Recognition of the curli assembly protein CsgC by a minibinder

The target was CsgC from Alcaligenaceae, a protein associated with the assembly of bacterial curli fibres. The site lay along one of its β-strands, where backbone groups were available to pair with a strand from another protein.

Target sequence, which may be a single domain of the protein: MNANVNLQVWLETVPDTHPSVVVPYVRSETDGVIQYQLKVSKRGFSGVSNLGQSGDVRVQAGQPAALSRFSLNIGKNDECTIELVLFNSQHPADTYHFDCPR

Starting minibinder, 87 residues: EDFLRAFVEELQDYVESVFPPGTTVYIYLSGPNTFRFEVYDDDDDDNGLRSWLEYVFNPESPEADEEKKEFIEQVLELLEDAKKRFQ

Predicted complex (target, then binder):
Amino acid sequence: MNANVNLQVWLETVPDTHPSVVVPYVRSETDGVIQYQLKVSKRGFSGVSNLGQSGDVRVQAGQPAALSRFSLNIGKNDECTIELVLFNSQHPADTYHFDCPR
Amino acid sequence: EDFLRAFVEELQDYVESVFPPGTTVYIYLSGPNTFRFEVYDDDDDDNGLRSWLEYVFNPESPEADEEKKEFIEQVLELLEDAKKRFQ
Repeated sequence: MNANVNLQVWLETVPDTHPSVVVPYVRSETDGVIQYQLKVSKRGFSGVSNLGQSGDVRVQAGQPAALSRFSLNIGKNDECTIELVLFNSQHPADTYHFDCPR
Repeated sequence: EDFLRAFVEELQDYVESVFPPGTTVYIYLSGPNTFRFEVYDDDDDDNGLRSWLEYVFNPESPEADEEKKEFIEQVLELLEDAKKRFQ
């Protein structure tokens, strides 16, 4: 995963939550507003689940900003991935992929 | 299929009772085994679709009844999260 010169992106989990609460963060080198689209895909023998969230986050240079938060309930045999697209008027969309924290 | 239809009907009643004005929530079957939940913010931010869930049920699953229970719990958690986001 490339560290973007303009953006740093990562996930954190909130301790002691059940199901796990996940928070994506972004840190930018510049002030501004970042738009995001989040997709969580879960696949299992019993079916397919897709969750999406979108919005705007205001960022200050060098300061981490939380994008959203969501709960994950992942079964033992489920395959789960997270895709995060970040964009604004000055930069083309950047796509980030994560494995779901269990 | 009958499980999903009944569940959608119950959720529609619940949503109409608890969500505030300015927030639009759709809950529906988008296919014979496909459940869809959508939350729109029709306020000035104008981003349209804010949150969504799509679940495609596999009727051939031998564990389908247990997966239905987990699915219901996940949907209820997503509805509570949506309610909080638009407070």

All structures and effects on binding described here were predicted by computation, and none was measured at the bench.

In the starting complex, the binder's third strand and the following loop ran antiparallel to the target strand. Binder Arg50, Trp52, Glu54, Val56 and Asn58 formed backbone hydrogen bonds with target Ser54, Gly52, Asn50, Val48 and Ser46, respectively. From the binder's second helix, Glu67 rested against target Ser46 and Leu78 against target Leu51. Each mutant was made from, and compared with, the best binder design at that point, called the template.

1. Val56→Ile, Glu60→Asp and Leu78→Val together left predicted affinity about the same, and the template was kept. Binder Ile56 preserved the backbone bond to target Val48, and the smaller Val78 still reached target Leu51. Binder Asp60 only grazed target Phe45, while Ser61 lost its packing against target Ser46. These conservative exchanges were probably tolerated because the main contacts survived.

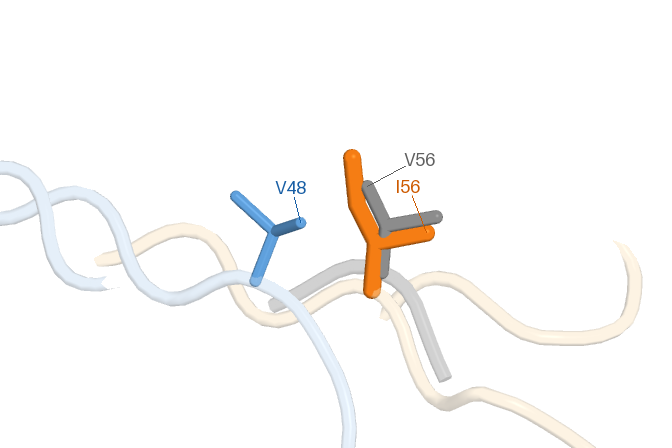
Binder Val56→Ile beside target Val48, with the old side chain in gray, the new one in orange and the target in blue. These views use one predicted model apiece and draw its polar contacts as dashes; some don't hold up in repeat predictions, and the text doesn't count them.

2. The mutant carrying Ser51→Leu, Leu53→Gln and Asn58→Phe ranked level with the template and was not retained. Binder Phe58 spread over target Arg43 and Phe45 through Val48, but gave up the asparagine's hydrogen bond to the target Phe45 backbone. Position 53 traded packing against target Leu51 for a hydrogen bond to target Ser49, and binder Leu51 and Arg85 both engaged target Gln53. Gains and losses may have cancelled.

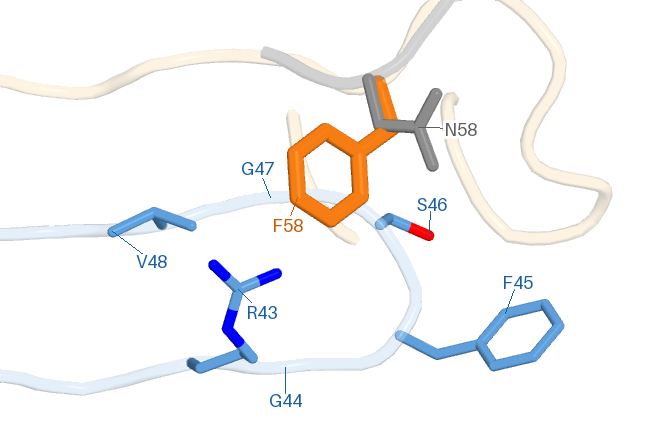
Binder Asn58→Phe with the target segment from Arg43 to Val48.

3. Val56→Thr alone was predicted to strengthen binding, and this mutant became the template. Threonine has the β-branched shape that suits a strand, with a hydroxyl in place of one methyl group of valine. The backbone bond to target Val48 was unchanged, so the local contact did not explain the gain. Farther away, binder Leu78 met target Gln53 and binder Arg85 bonded to the backbone of target Ser54, suggesting a small adjustment in how the helix sat.

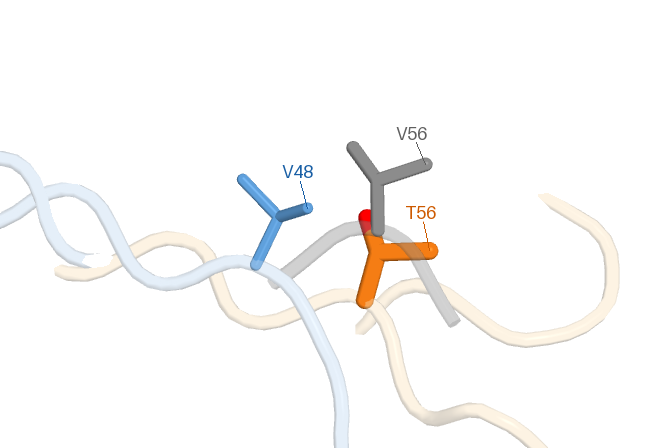
Binder Val56→Thr opposite target Val48.

4. With Ser51→Glu, Tyr55→Arg and Ser61→Tyr, predicted affinity decreased sharply, and the mutant was discarded. In the template, binder Tyr55 lay against target Val48 and Ser49, Ser51 skimmed target Gly52 and Gln53, and the loop residue Ser61 touched target Phe45 and bonded to target Ser46. The mutant could not be placed reliably on the target. New charges on the pairing strand or bulk in the loop could have been responsible.

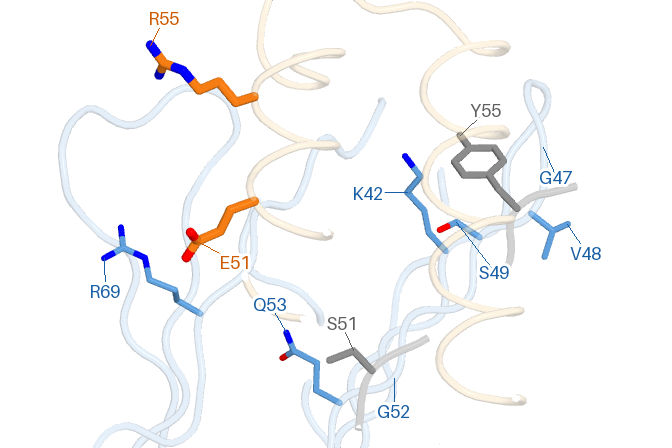
Binder Tyr55→Arg and Ser51→Glu laid onto the template's pose, near target Lys42, Val48, Ser49, Gln53 and Arg69.

5. Arg50→Phe, Trp52→Ser and Glu54→Gln gave a mutant expected to be a stronger binder, and all three were carried forward. These strand positions kept their backbone bonds to target Ser54, Gly52 and Asn50. The tryptophan's packing against target Lys39 and Asn50 through Gly52 disappeared, so that broad contact was evidently dispensable in this combination. On the helix, binder Asp81 gained a salt bridge to target Arg69, while the contacts acquired in mutant 3 were lost. No single mutation could be credited.

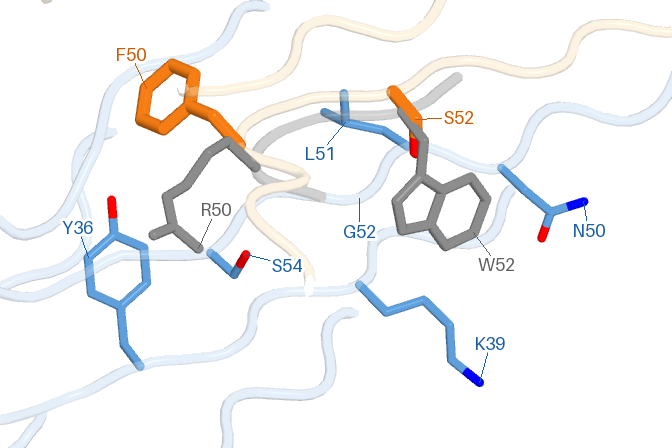
Binder Trp52→Ser and Arg50→Phe with target Tyr36, Lys39, Asn50, Leu51, Gly52 and Ser54.

6. The combination of Ser52→Pro, Phe57→Ile and Glu73→Asp ranked far worse and was dropped. No dependable bound arrangement emerged. Binder Phe57 and Glu73 had made only marginal contact with target Ser46 and Pro19, whereas Ser52 had paired with target Gly52 in the middle of the strand. Proline lacks an amide hydrogen and distorts β-strands, which made it the likeliest cause, although it was not tested alone.

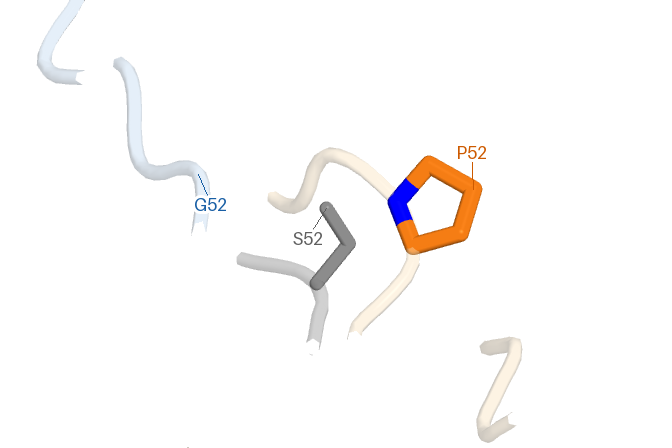
Binder Ser52→Pro opposite target Gly52.

7. Gln54→Leu with Gln74→Leu was predicted to weaken binding greatly, so the template stood. Binder Leu54 kept the backbone bond to target Asn50, and helix position 74 exchanged a glancing contact with target Ser71 for one with target Ser49. Binder Glu70 even gained a salt bridge to target Lys42. The contacts did not account for the loss, though both mutations put a hydrocarbon side chain near polar target residues.

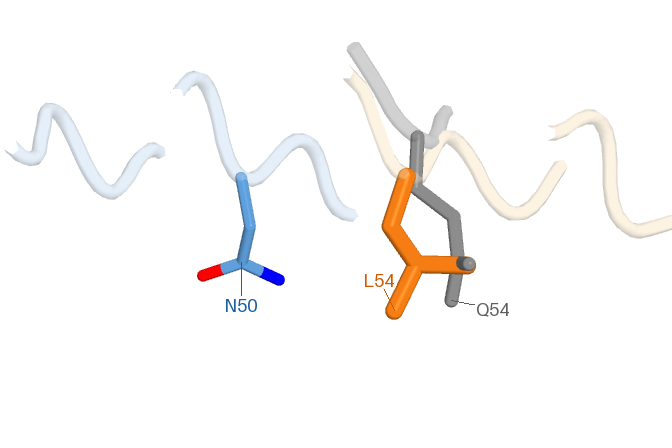
Binder Gln54→Leu opposite target Asn50.

8. On introducing Tyr55→Val, Asp65→Glu and Glu70→Leu, the modelled interface improved, giving a new template. Binder Val55, a good strand former, still lay against target Ser49, and Glu65 made no lasting contact. Binder Leu70 reached target Pro19 as well as Asn73, plausibly because leucine suits the nonpolar proline ring. Binder Glu67 gained a salt bridge to target Lys42, and Phe50 settled against target Gln53. Among the contacts lost was the bridge from binder Asp81 to target Arg69. The share of each mutation remained unresolved.

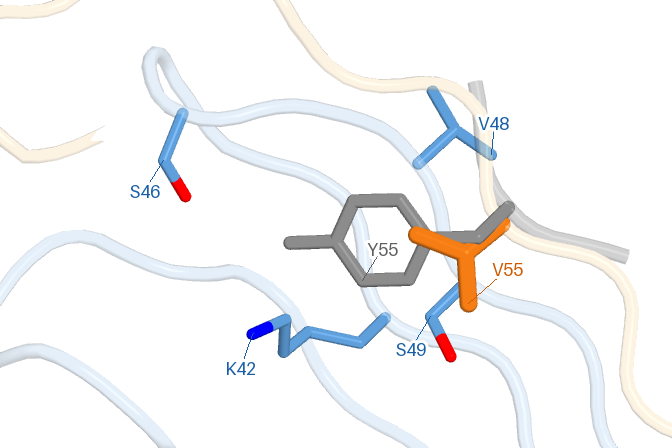
Binder Tyr55→Val with target Lys42, Ser46, Val48 and Ser49.

9. The mutant with Ser51→Thr, Ser52→Gln and Glu67→His was expected to be a weaker binder and was set aside. The strand positions changed little, with binder Gln52 still paired to target Gly52. Binder His67 kept a hydrogen bond to target Ser46 but lost the glutamate's salt bridge to target Lys42 and its bond to target Asn73. Removal of the negative charge was a plausible cause, although binder Phe50 and Leu70 also lost packing.

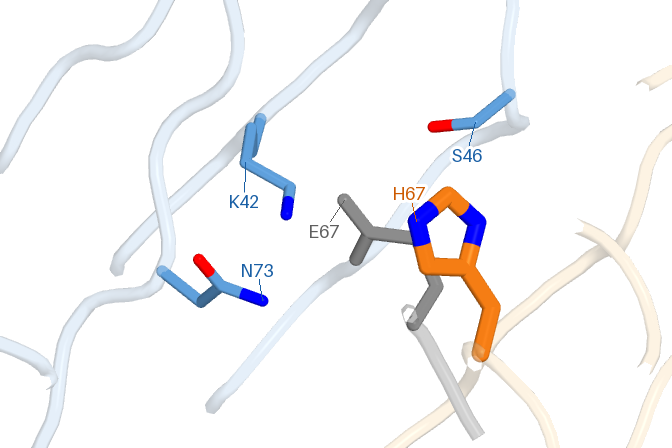
Binder Glu67→His with target Lys42, Ser46 and Asn73.

10. Leu49→Ile, Glu67→Thr and Arg85→Tyr made the modelled interface deteriorate markedly, and none was kept. Binder Ile49 made a backbone hydrogen bond to target Ser54, but the helix lost polar contacts at two distant points. Binder Thr67 merely rested on target Ser46, with no bridge to target Lys42. Binder Tyr85 had no stable partner, whereas arginine had bonded to target Tyr36 and the backbone of target Leu67. The two losses may have compounded each other.

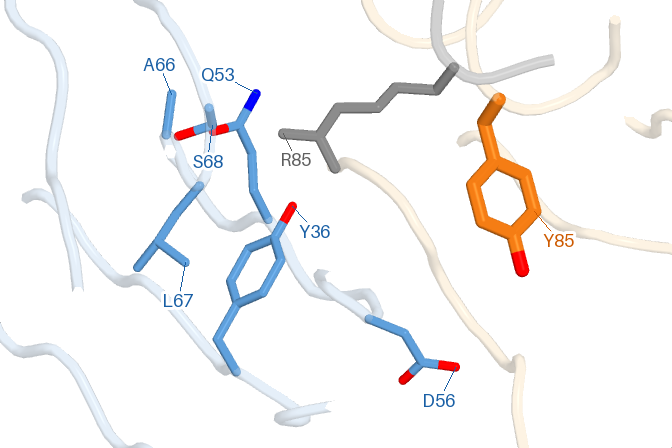
Binder Arg85→Tyr near target Tyr36, Gln53, Asp56 and Ala66 through Ser68.

11. Asp81→Met alone made no appreciable difference to predicted affinity, and the template was unchanged. The aspartate had only brushed target Gln53, Ser68 and Arg69, while the longer, flexible methionine packed against the first two. Binder Leu49 and Phe50 gained contacts around target Gln53 and Ser54. However, binder Glu77 lost its salt bridge to target Arg69 and Glu67 its bond to target Ser46, which perhaps offset the added packing.

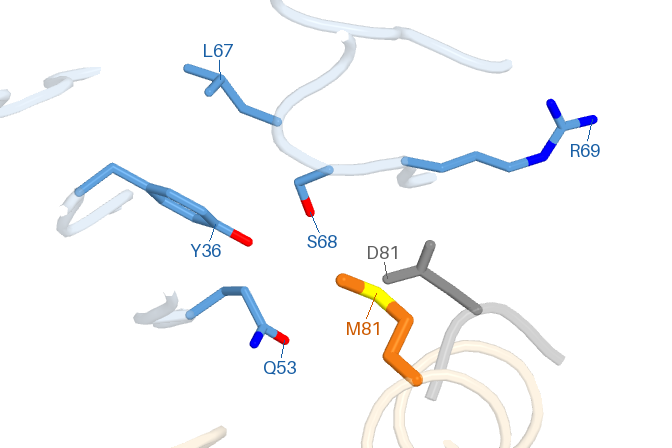
Binder Asp81→Met with target Tyr36, Gln53, Leu67, Ser68 and Arg69.

12. With Glu66→Ser and Glu73→Gln, predicted affinity increased, and both entered the template. Binder Glu73 had hardly reached target His18 and Pro19, but the neutral glutamine lay against target Pro19 and Ser71 and hydrogen-bonded to the serine. Target Ser71 also gained packing from binder Leu70 and hydrogen bonds from binder Glu77. Position 66 had no persistent contact before or after, so the contacts pointed to Gln73, although removing negative charge at either position might have helped.

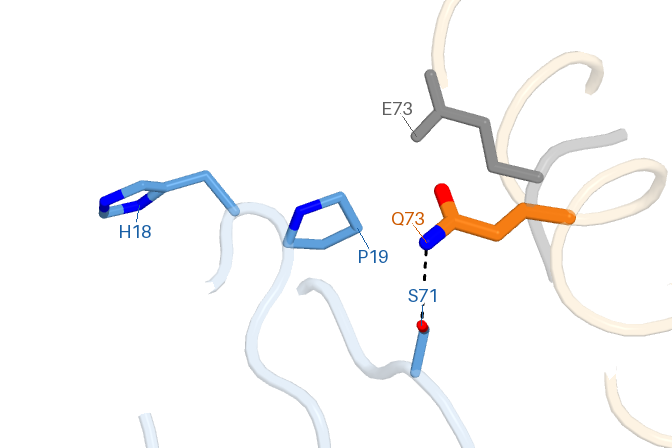
Binder Glu73→Gln with target His18, Pro19 and Ser71.

13. Glu67→Arg, Gln73→Met and Asp81→Tyr yielded a mutant expected to be a much weaker binder, which was rejected. Binder Arg67 placed a positive charge beside target Lys42, where there had been a salt bridge. Binder Met73 held on to target Pro19 but lost target Ser71. At position 81, hydrogen bonds to target Gln53 and Ser68 gave way to bonds with target Tyr36 and the Leu67 backbone. Charge repulsion was consistent with mutants 9 and 10, but the other mutations may also have contributed.

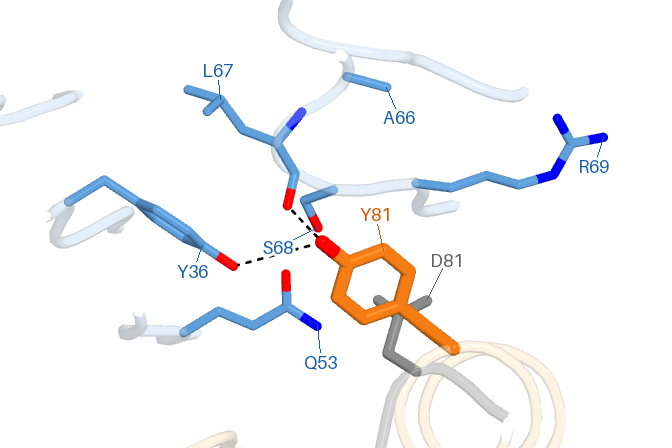
Binder Asp81→Tyr with target Tyr36, Gln53 and Ala66 through Arg69.

14. Leu70→Val ranked about the same as the template and was not adopted. The shorter side chain left target Pro19 and Ser71 for target Asn73, to which binder Glu67 also gained a hydrogen bond. This helix position seemed to accept either aliphatic residue, each finding its own neighbours.

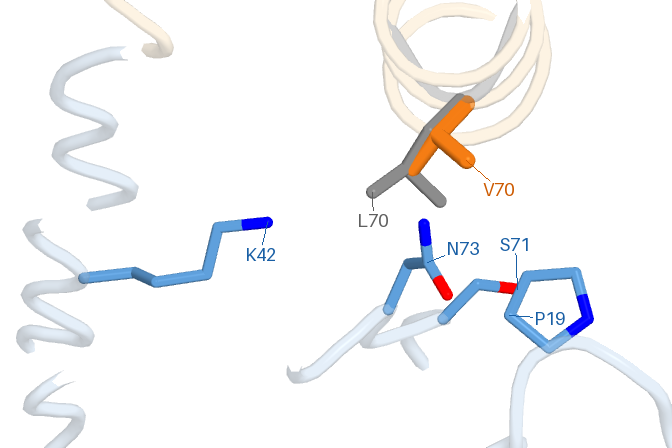
Binder Leu70→Val with target Pro19, Lys42, Ser71 and Asn73.

15. Phe19→Pro together with Asp81→Met was predicted to strengthen binding, and the pair was retained. Binder position 19, in a loop, made no sustained target contact in either form. Binder Met81 replaced hydrogen bonds to target Gln53 and Ser68 with packing, and binder Ser51 and the Phe50 backbone gained hydrogen bonds to that glutamine. Because Asp81→Met had been neutral in mutant 11, the gain may have reflected an indirect effect of the proline or the altered template.

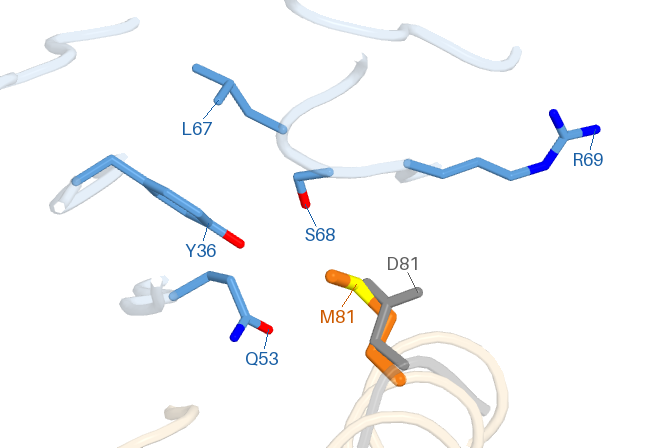
Binder Asp81→Met beside target Tyr36, Gln53 and Leu67 through Arg69.

16. With Glu77→Asp and Leu78→Phe, predicted affinity decreased, and the template was kept. Binder Asp77 retained its hydrogen bonds to target Ser71 and its contact with target Phe70, but no longer packed against the serine. Binder Phe78 touched target Gln53 as well as Leu51. Despite some new helix packing, binder Gln73 lost its contact with target Pro19 and its bond to target Ser71, and Phe50 its bond to target Gln53. A shorter acid beside a bulkier ring may have shifted the helix.

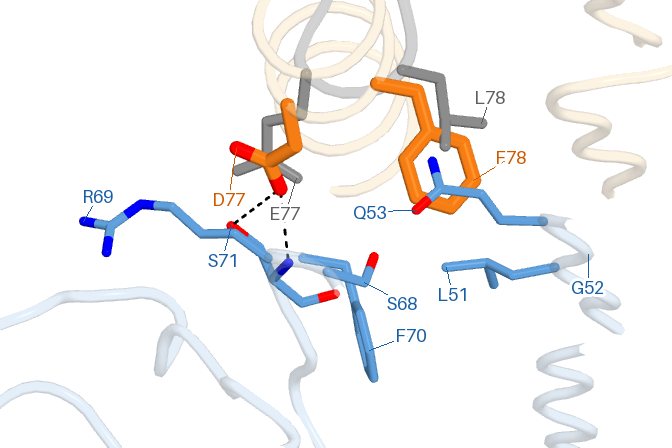
Binder Glu77→Asp and Leu78→Phe with target Leu51 through Gln53 and Ser68 through Ser71.

The best design overall was mutant 15, which ranked far better than the starting binder and had a confidently predicted interface. It carried Phe19→Pro, Arg50→Phe, Trp52→Ser, Glu54→Gln, Tyr55→Val, Val56→Thr, Asp65→Glu, Glu66→Ser, Glu70→Leu, Glu73→Gln and Asp81→Met.

Final sequence: EDFLRAFVEELQDYVESVPPPGTTVYIYLSGPNTFRFEVYDDDDDDNGLFSSLQVTFNPESPEAESEKKLFIQQVLELLEMAKKRFQ

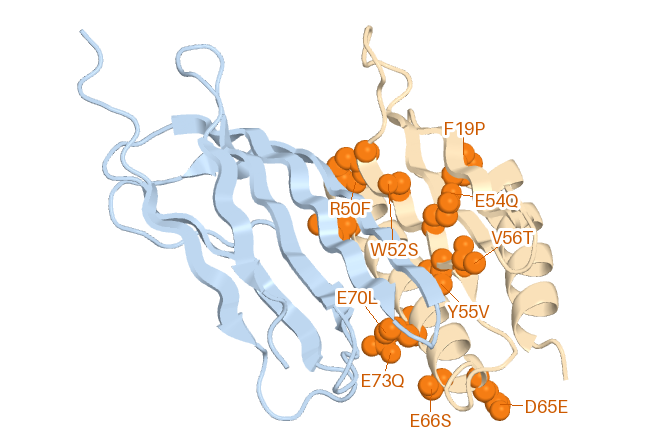
The final complex, with the target in pale blue, the binder in pale orange and side chains that differ from the start as orange spheres.

The predictions favored a binder that paired its backbone with target Ser46 through Ser54, using positions 50, 52, 54, 56 and 58. Phenylalanine suited position 50, and the rest carried neutral polar residues (Ser52, Gln54, Thr56 and Asn58), of which only threonine was shown to help on its own. Between them, binder Leu53 and Val55 supplied aliphatic packing against target Leu51 and Ser49.

On the binder's helix, the predictions favored glutamate at 67 facing target Lys42, leucine or valine at 70, and Gln73 and Glu77 hydrogen-bonded to target Ser71. An aliphatic residue at 78 covered target Leu51, and Met81 fitted against target Gln53 and Ser68. They disfavored mutants that replaced binder Glu67, put proline in the pairing strand, added charges at 51 and 55 with tyrosine at 61, placed leucines at 54 and 74, or combined Asp77 with Phe78. Each of these cautions came from mutations made together, so blame for any single residue remained an inference.